# Nanobody designs against a Moorena DUF4351 domain-containing protein

The nanobody covers a largely acidic patch on a DUF4351 domain-containing protein from Moorena, formed by helical surface and an adjoining loop. Its CDR2 lies against a helix, while CDR3 reaches from that helix along the loop. All structures and binding outcomes are computed, with no experimental measurements behind them.

Target: MPYVTSIERLARKEGIEEGILQNSRETLLEVLQVRFEDLPRELVDKINQIESVSVLKTLHRQGITIASLKEFQGWLDQLLSVEENRKLH

Starting nanobody: QVQLQESGGGLVQAGDSLRLSCAASGRTDSIILVGWFRQAPGKEREFVAGIFWRSGLTHYADFVKGRFTISRDNVKNTVYLQMNSLKPEDTAVYYCAAALSFGSATSTSGYDYWGQGTQVTVSS

Numbering is sequential along each chain rather than by an antibody scheme. All mutations are in the binder, and each design is built on the running best, initially the starting nanobody.

## S101G and S104M

In CDR3, Ser101 has no lasting target contact, while Ser104 hydrogen-bonds to target Asp38. If tested, S101G with S104M should come out behind the running best. Met104 rests against Asp38 without that bond. The binder's backbone gains bonds to Asp38 but loses one to target Glu37, suggesting a less favorable register along the loop.

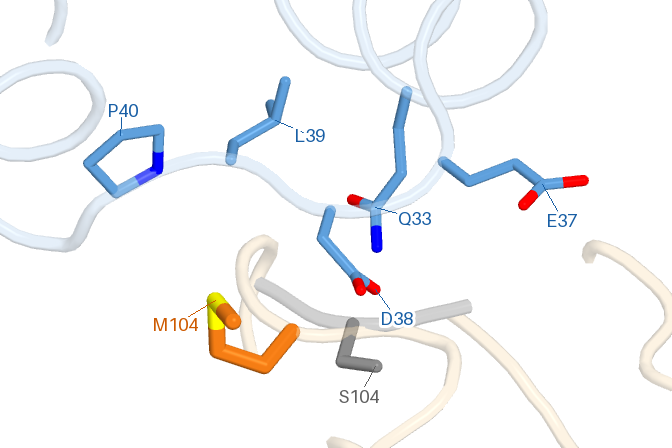
S104M near target Glu37, Asp38 and Leu39, with the old side chain gray, the new one orange and target residues blue. Only one of the repeated predictions is pictured each time, with dashes for its possible hydrogen bonds; the text goes by what most predictions agree on, which may be fewer bonds.

## R54N and L57Q

In CDR2, Arg54 grazes target Glu26, and Leu57 lies against target Glu30 and Val34. Carrying R54N and L57Q, the binder is predicted to underperform the running best. Asn54 loses touch with the target, and Gln57 only brushes Glu30. Removing a positive charge near acidic residues and a nonpolar cover for Val34 could both contribute.

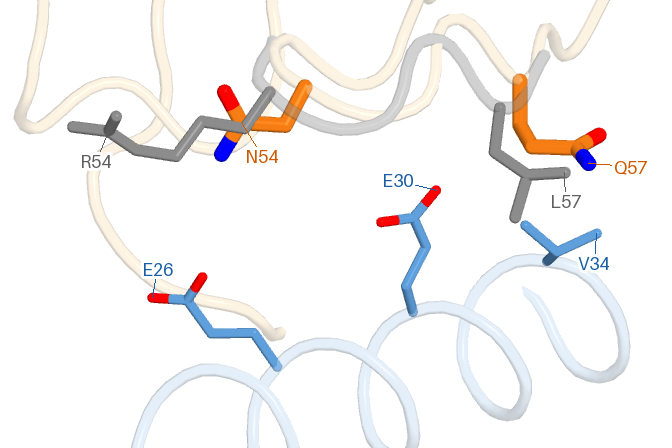
R54N and L57Q with target Glu26, Glu30 and Val34.

## L33S and A105S

Leu33 in CDR1 skims target Gln33. Ala105 in CDR3 touches the same glutamine and shares a backbone hydrogen bond with target Glu37. Relative to the running best, L33S with A105S strengthens the predicted association, and both are carried forward. Ser33 is out of contact, while Ser105 keeps the backbone bond and adds a hydrogen bond to Gln33, a possible source of the gain.

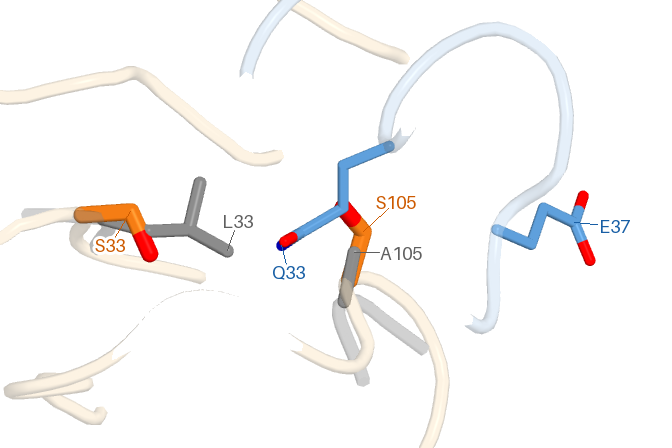
L33S and A105S with target Gln33 and Glu37.

## V34M

The binder's Val34, in CDR1, does not engage the target. V34M should come out level with the running best, which is retained. Methionine makes no contact either, consistent with a position outside the interface.

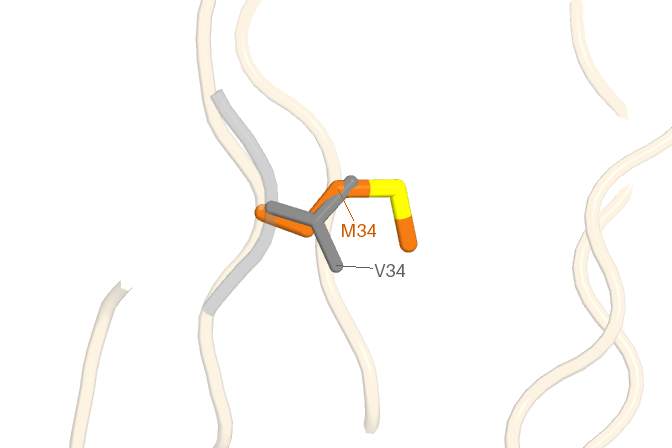
V34M, with no target residue close enough to draw.

## F52I, G103D and T106Y

Phe52 in CDR2 covers target Glu30, Gln33 and Val34. In CDR3, the Gly103 backbone bonds to target Gln33 and Leu39, and Thr106 touches target Glu37. With F52I, G103D and T106Y, the binder is predicted to underperform the running best by a wide margin. No reliable binding mode emerges. Aspartate may crowd the close backbone approach and repel the acidic surface, but its effect is not isolated.

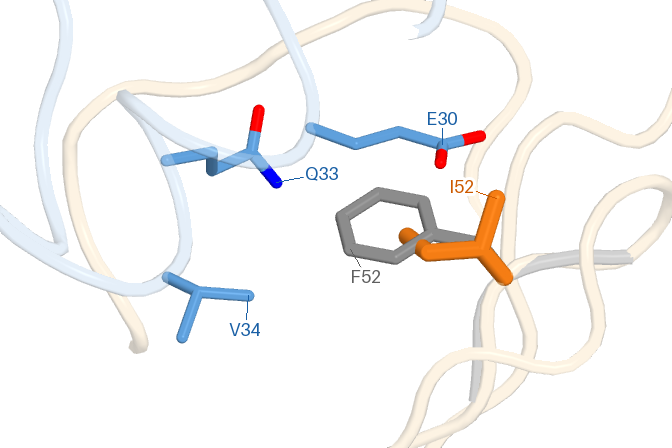
F52I, overlaid on the earlier pose, with target Glu30, Gln33 and Val34.

## F52Y and S104N

Phe52 sits on the target helix, and Ser104 bonds to target Asp38. Relative to the running best, F52Y with S104N weakens the modelled association. Tyr52 gains a hydrogen bond to target Gln33 as binder Ser105 loses its own, and Asn104 touches Asp38 without bonding. The new hydroxyl may merely displace an existing partner.

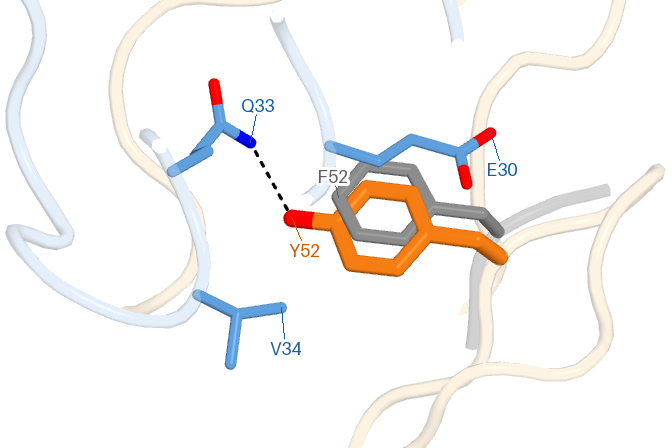
F52Y with target Glu30, Gln33 and Val34.

## F52M and F102W

Phe52 covers target Glu30, Gln33 and Val34, while Phe102 in CDR3 nestles among target Glu26, Leu29, Glu30 and Val44. F52M with F102W should finish level with the running best, which stays. Both replacements preserve these contacts, suggesting that other large hydrophobic side chains can serve. Binder Arg54 gains bonds to target Thr27 and Glu30, while binder Ser105 loses its bond to target Gln33.

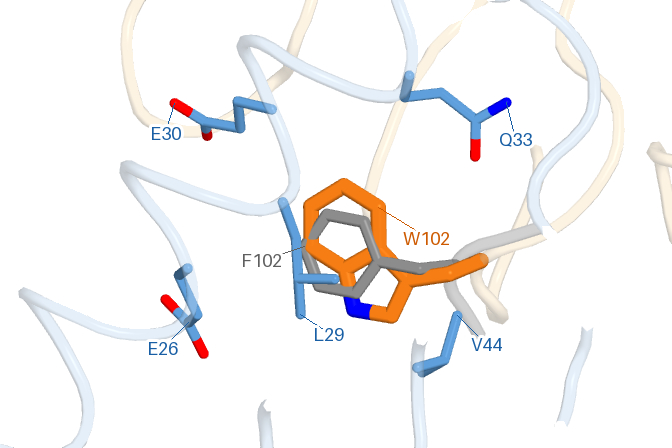
F102W with target Glu26, Leu29, Glu30, Gln33 and Val44.

## F52Y and G103I

Phe52 and the Gly103 backbone both meet target Gln33, and Gly103 also bonds to target Leu39. A binder with F52Y and G103I is expected to underperform the running best. Tyr52 again bonds to Gln33 as binder Ser105 lets go. Ile103 keeps the Leu39 bond and reaches target Arg41 but loses the Gln33 bond, so its branched side chain may shift the loop.

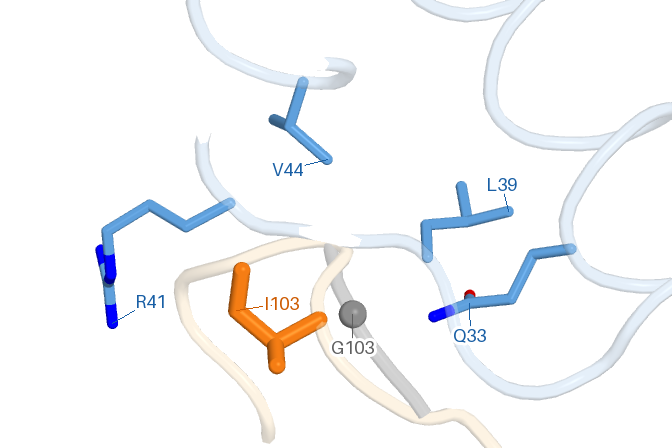
G103I with target Gln33, Leu39, Arg41 and Val44.

## S33R, F52I and S104M

Ser33 is out of contact, Phe52 lies on the target helix, and Ser104 bonds to target Asp38. Together, S33R, F52I and S104M strengthen the predicted association relative to the running best, and all are kept. Arg33 reaches target Gln33, Ile52 holds target Glu30 and Gln33, and Met104 spans target Asp38 and Leu39. Binder Arg54 forms a salt bridge with Glu30, although binder Ser55 and Leu57 release it. Longer reach and charge pairing may explain the gain. F52I and S104M each appeared in a poorer design, so their context apparently matters.

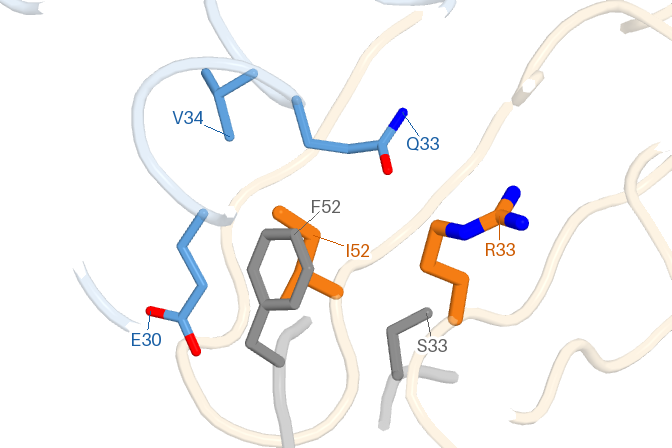
S33R and F52I with target Glu30, Gln33 and Val34.

## F102N

Phe102 now contacts target Glu26, Leu29, Glu30, Gln33 and Val44. If tested, F102N should fall far behind the running best. The model yields no dependable complex. A small polar amide probably cannot replace the ring's burial against Leu29 and Val44.

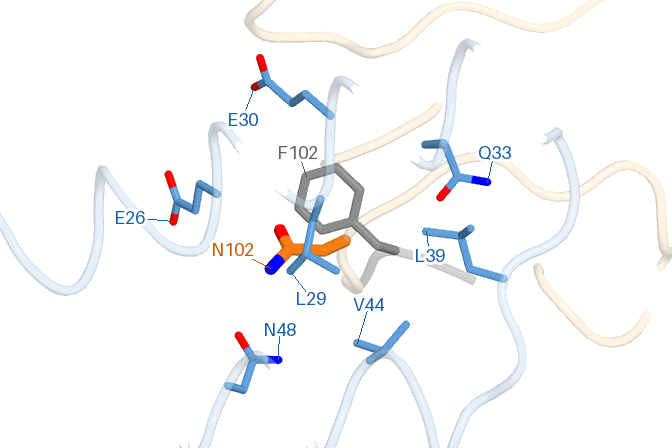
F102N, overlaid on the earlier pose, near target Leu29, Glu30, Gln33 and Val44.

## T58S

Thr58 in CDR2 has no persistent target contact. Carrying T58S, the binder is predicted to outperform the running best and replaces it. Ser58 only grazes target Val34, which does not explain the gain.

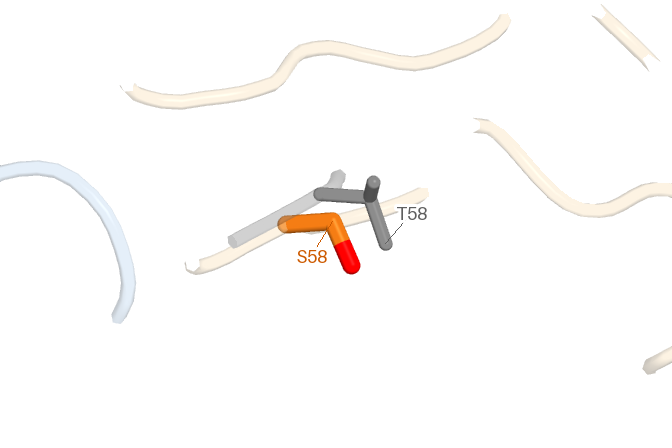
T58S, with no target residue close enough to draw.

## V34M and W53R

Neither the binder's Val34 nor Trp53 in CDR2 engages the target. Relative to the running best, V34M with W53R greatly weakens the predicted association. The binder has no well-defined placement, and the contacts offer no explanation. V34M alone was neutral earlier, so the pair may disturb the binder's own loops.

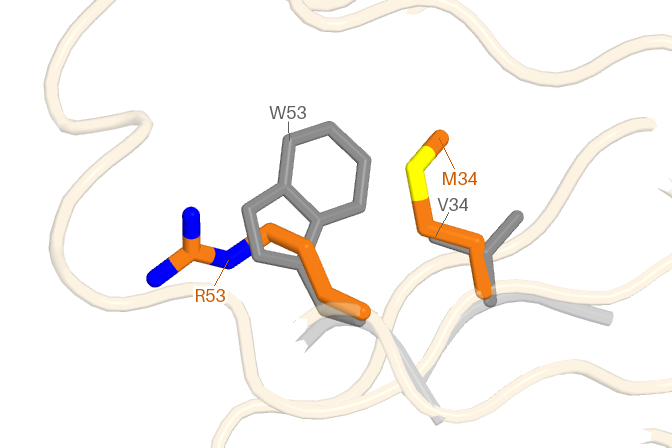
V34M and W53R, overlaid on the earlier pose, with no target residue close enough to draw.

## R54Q and S55D

Arg54 now hydrogen-bonds to target Asn23 and Thr27 and forms salt bridges with target Glu26 and Glu30. Ser55 also bonds to Glu30. R54Q with S55D should come out far behind the running best. Gln54 makes no lasting contact, and Asp55 places a negative charge beside Glu30, probably turning attraction into repulsion.

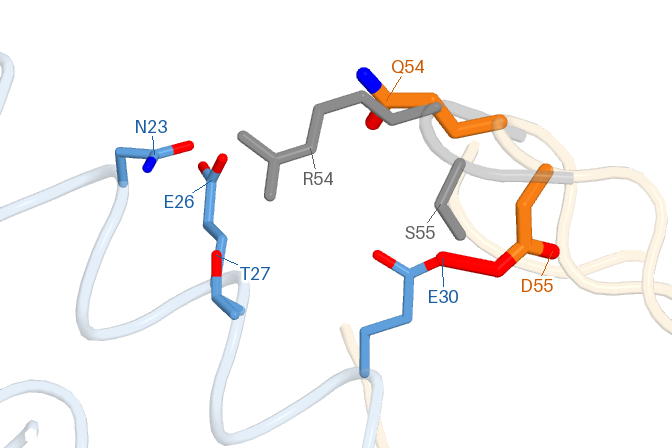
R54Q and S55D with target Asn23, Glu26, Thr27 and Glu30.

## S101G

Ser101 remains out of contact. With S101G alone, the binder is predicted to match the running best, which is unchanged. Glycine also touches nothing on the target, suggesting that this side chain matters little here.

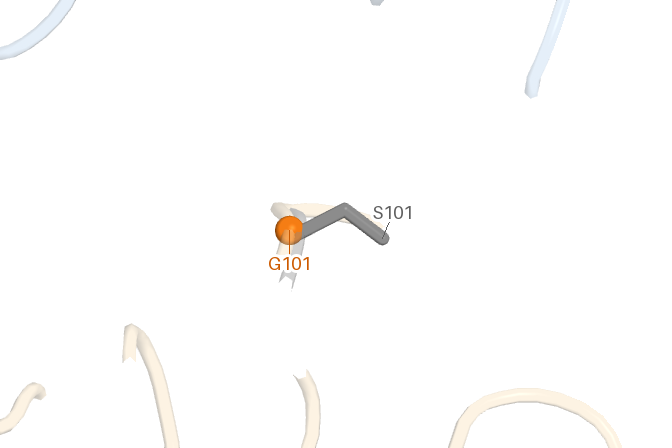
S101G, with no target residue close enough to draw.

## F102Q and M104W

Phe102 sits against target Leu29, Glu30, Gln33 and Val44, and Met104 against target Asp38 and Leu39. F102Q with M104W sharply weakens the modelled association relative to the running best. No credible docking results. As with asparagine, an amide at position 102 probably removes hydrophobic anchoring, leaving the effect of Trp104 unknown.

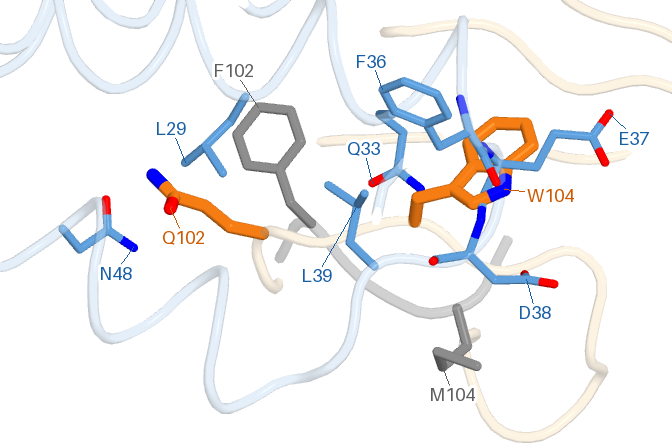
F102Q and M104W, overlaid on the earlier pose, near target Leu29, Gln33, Asp38 and Leu39.

## W53R and S105A

Trp53 has no target contact. Ser105 bonds to target Glu37 and Asp38 through its backbone, and its hydroxyl reaches the Glu37 backbone. W53R with S105A should come out ahead of the running best, and both are adopted. Ala105 keeps the backbone bonds and rests on Glu37, so the hydroxyl appears dispensable. Binder Leu57 regains target Glu30. Arg53 makes no contact, though its charge may suit the acidic surface. Its earlier failure alongside V34M therefore seems to depend on context.

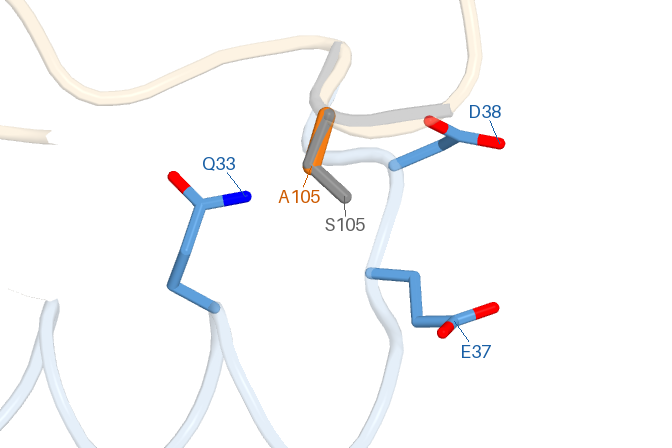
S105A with target Gln33, Glu37 and Asp38.

## G103A and T106I

The Gly103 backbone bonds to target Gln33 and Leu39, while Thr106 touches target Glu37 and bonds to target Asp38. Carrying G103A and T106I, the binder is expected to underperform the running best severely. Ala103 loses its bonds and meets target Arg41 and Val44, while Ile106 only leans on Asp38. Binder Arg33 and Ile52 also lose contacts with the helix. The added methyl, the missing hydroxyl or both probably push CDR3 out of register.

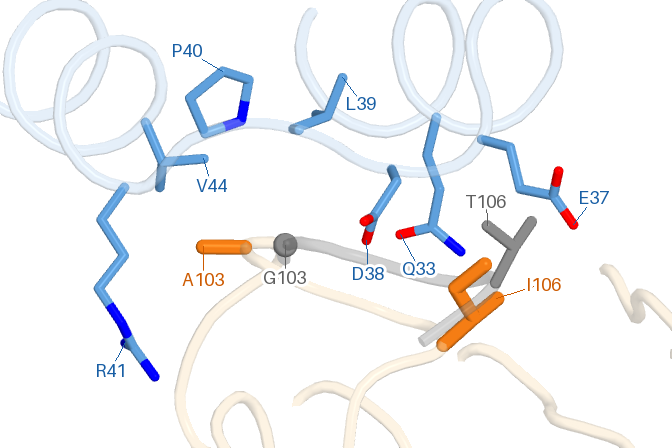
G103A and T106I near target Gln33, Asp38, Leu39, Arg41 and Val44.

## R33I

The binder's Arg33 lies against target Gln33 and hydrogen-bonds to it. Relative to the running best, R33I weakens the predicted association. Isoleucine keeps the contact but cannot form the bond, and CDR2 loses contacts with target Glu30 and Val34. Arginine's polar tip may help seat the binder.

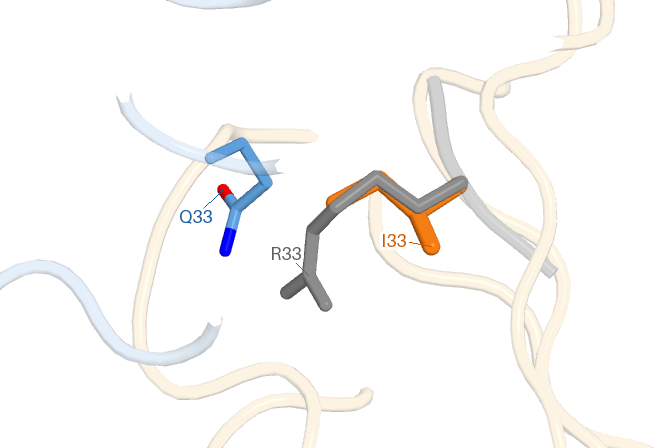
R33I with target Gln33.

## F102L

Phe102 occupies the site lined by target Leu29, Glu30, Gln33 and Val44. If tested, F102L should land far behind the running best. No trustworthy binding mode remains. Since tryptophan was tolerated in an earlier design, the site seems to require a broad aromatic ring rather than hydrophobicity alone.

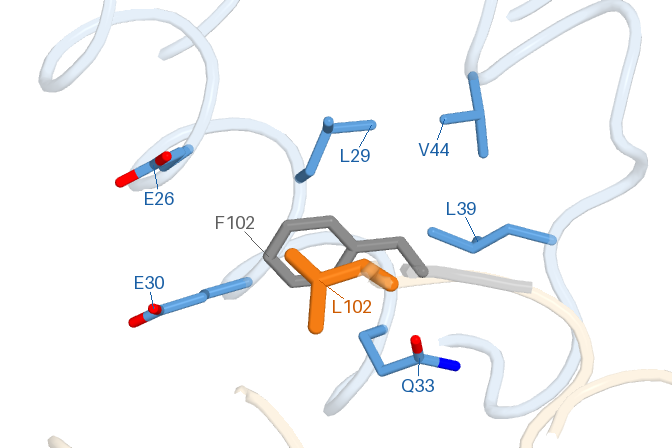
F102L, overlaid on the earlier pose, near target Leu29, Glu30, Gln33 and Val44.

## Final design

The overall best is the design produced by W53R and S105A. It differs from the start by L33R, F52I, W53R, T58S and S104M, with position 105 back to alanine. It is predicted to bind far better than the starting nanobody, through a confidently modelled interface.

Final nanobody: QVQLQESGGGLVQAGDSLRLSCAASGRTDSIIRVGWFRQAPGKEREFVAGIIRRSGLSHYADFVKGRFTISRDNVKNTVYLQMNSLKPEDTAVYYCAAALSFGMATSTSGYDYWGQGTQVTVSS

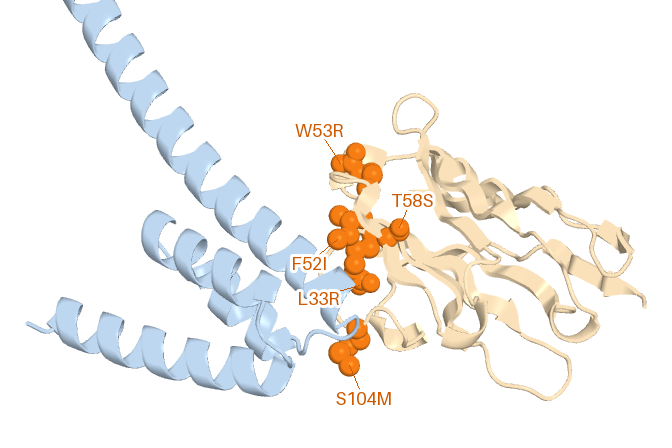
The final complex, with the target pale blue, the binder pale orange and side chains that differ from the start as orange spheres.

## What the target wants from a binder

The predictions favor an aromatic anchor at binder position 102, against target Leu29 and Val44. After it, they favor Gly103, a small residue at 105 and Thr106, which hydrogen-bond along target Glu37 to Leu39, largely through the backbone. Met104 can cover Asp38 and Leu39, depending on context.

Along the helix, they favor Arg54 facing target Glu26 and Glu30, Ser55 bonding to Glu30, and Arg33 bonding to target Gln33. Nonpolar side chains at binder positions 52 and 57 cover target Val34, with binder His59 touching it and bonding to target Glu37.

They disfavor amides or leucine at position 102 and isoleucine at 33. On the less certain evidence of combined mutations, they also disfavor any tested side chain at 103, tyrosine at 52, loss of Arg54 and negative charge beside target Glu30.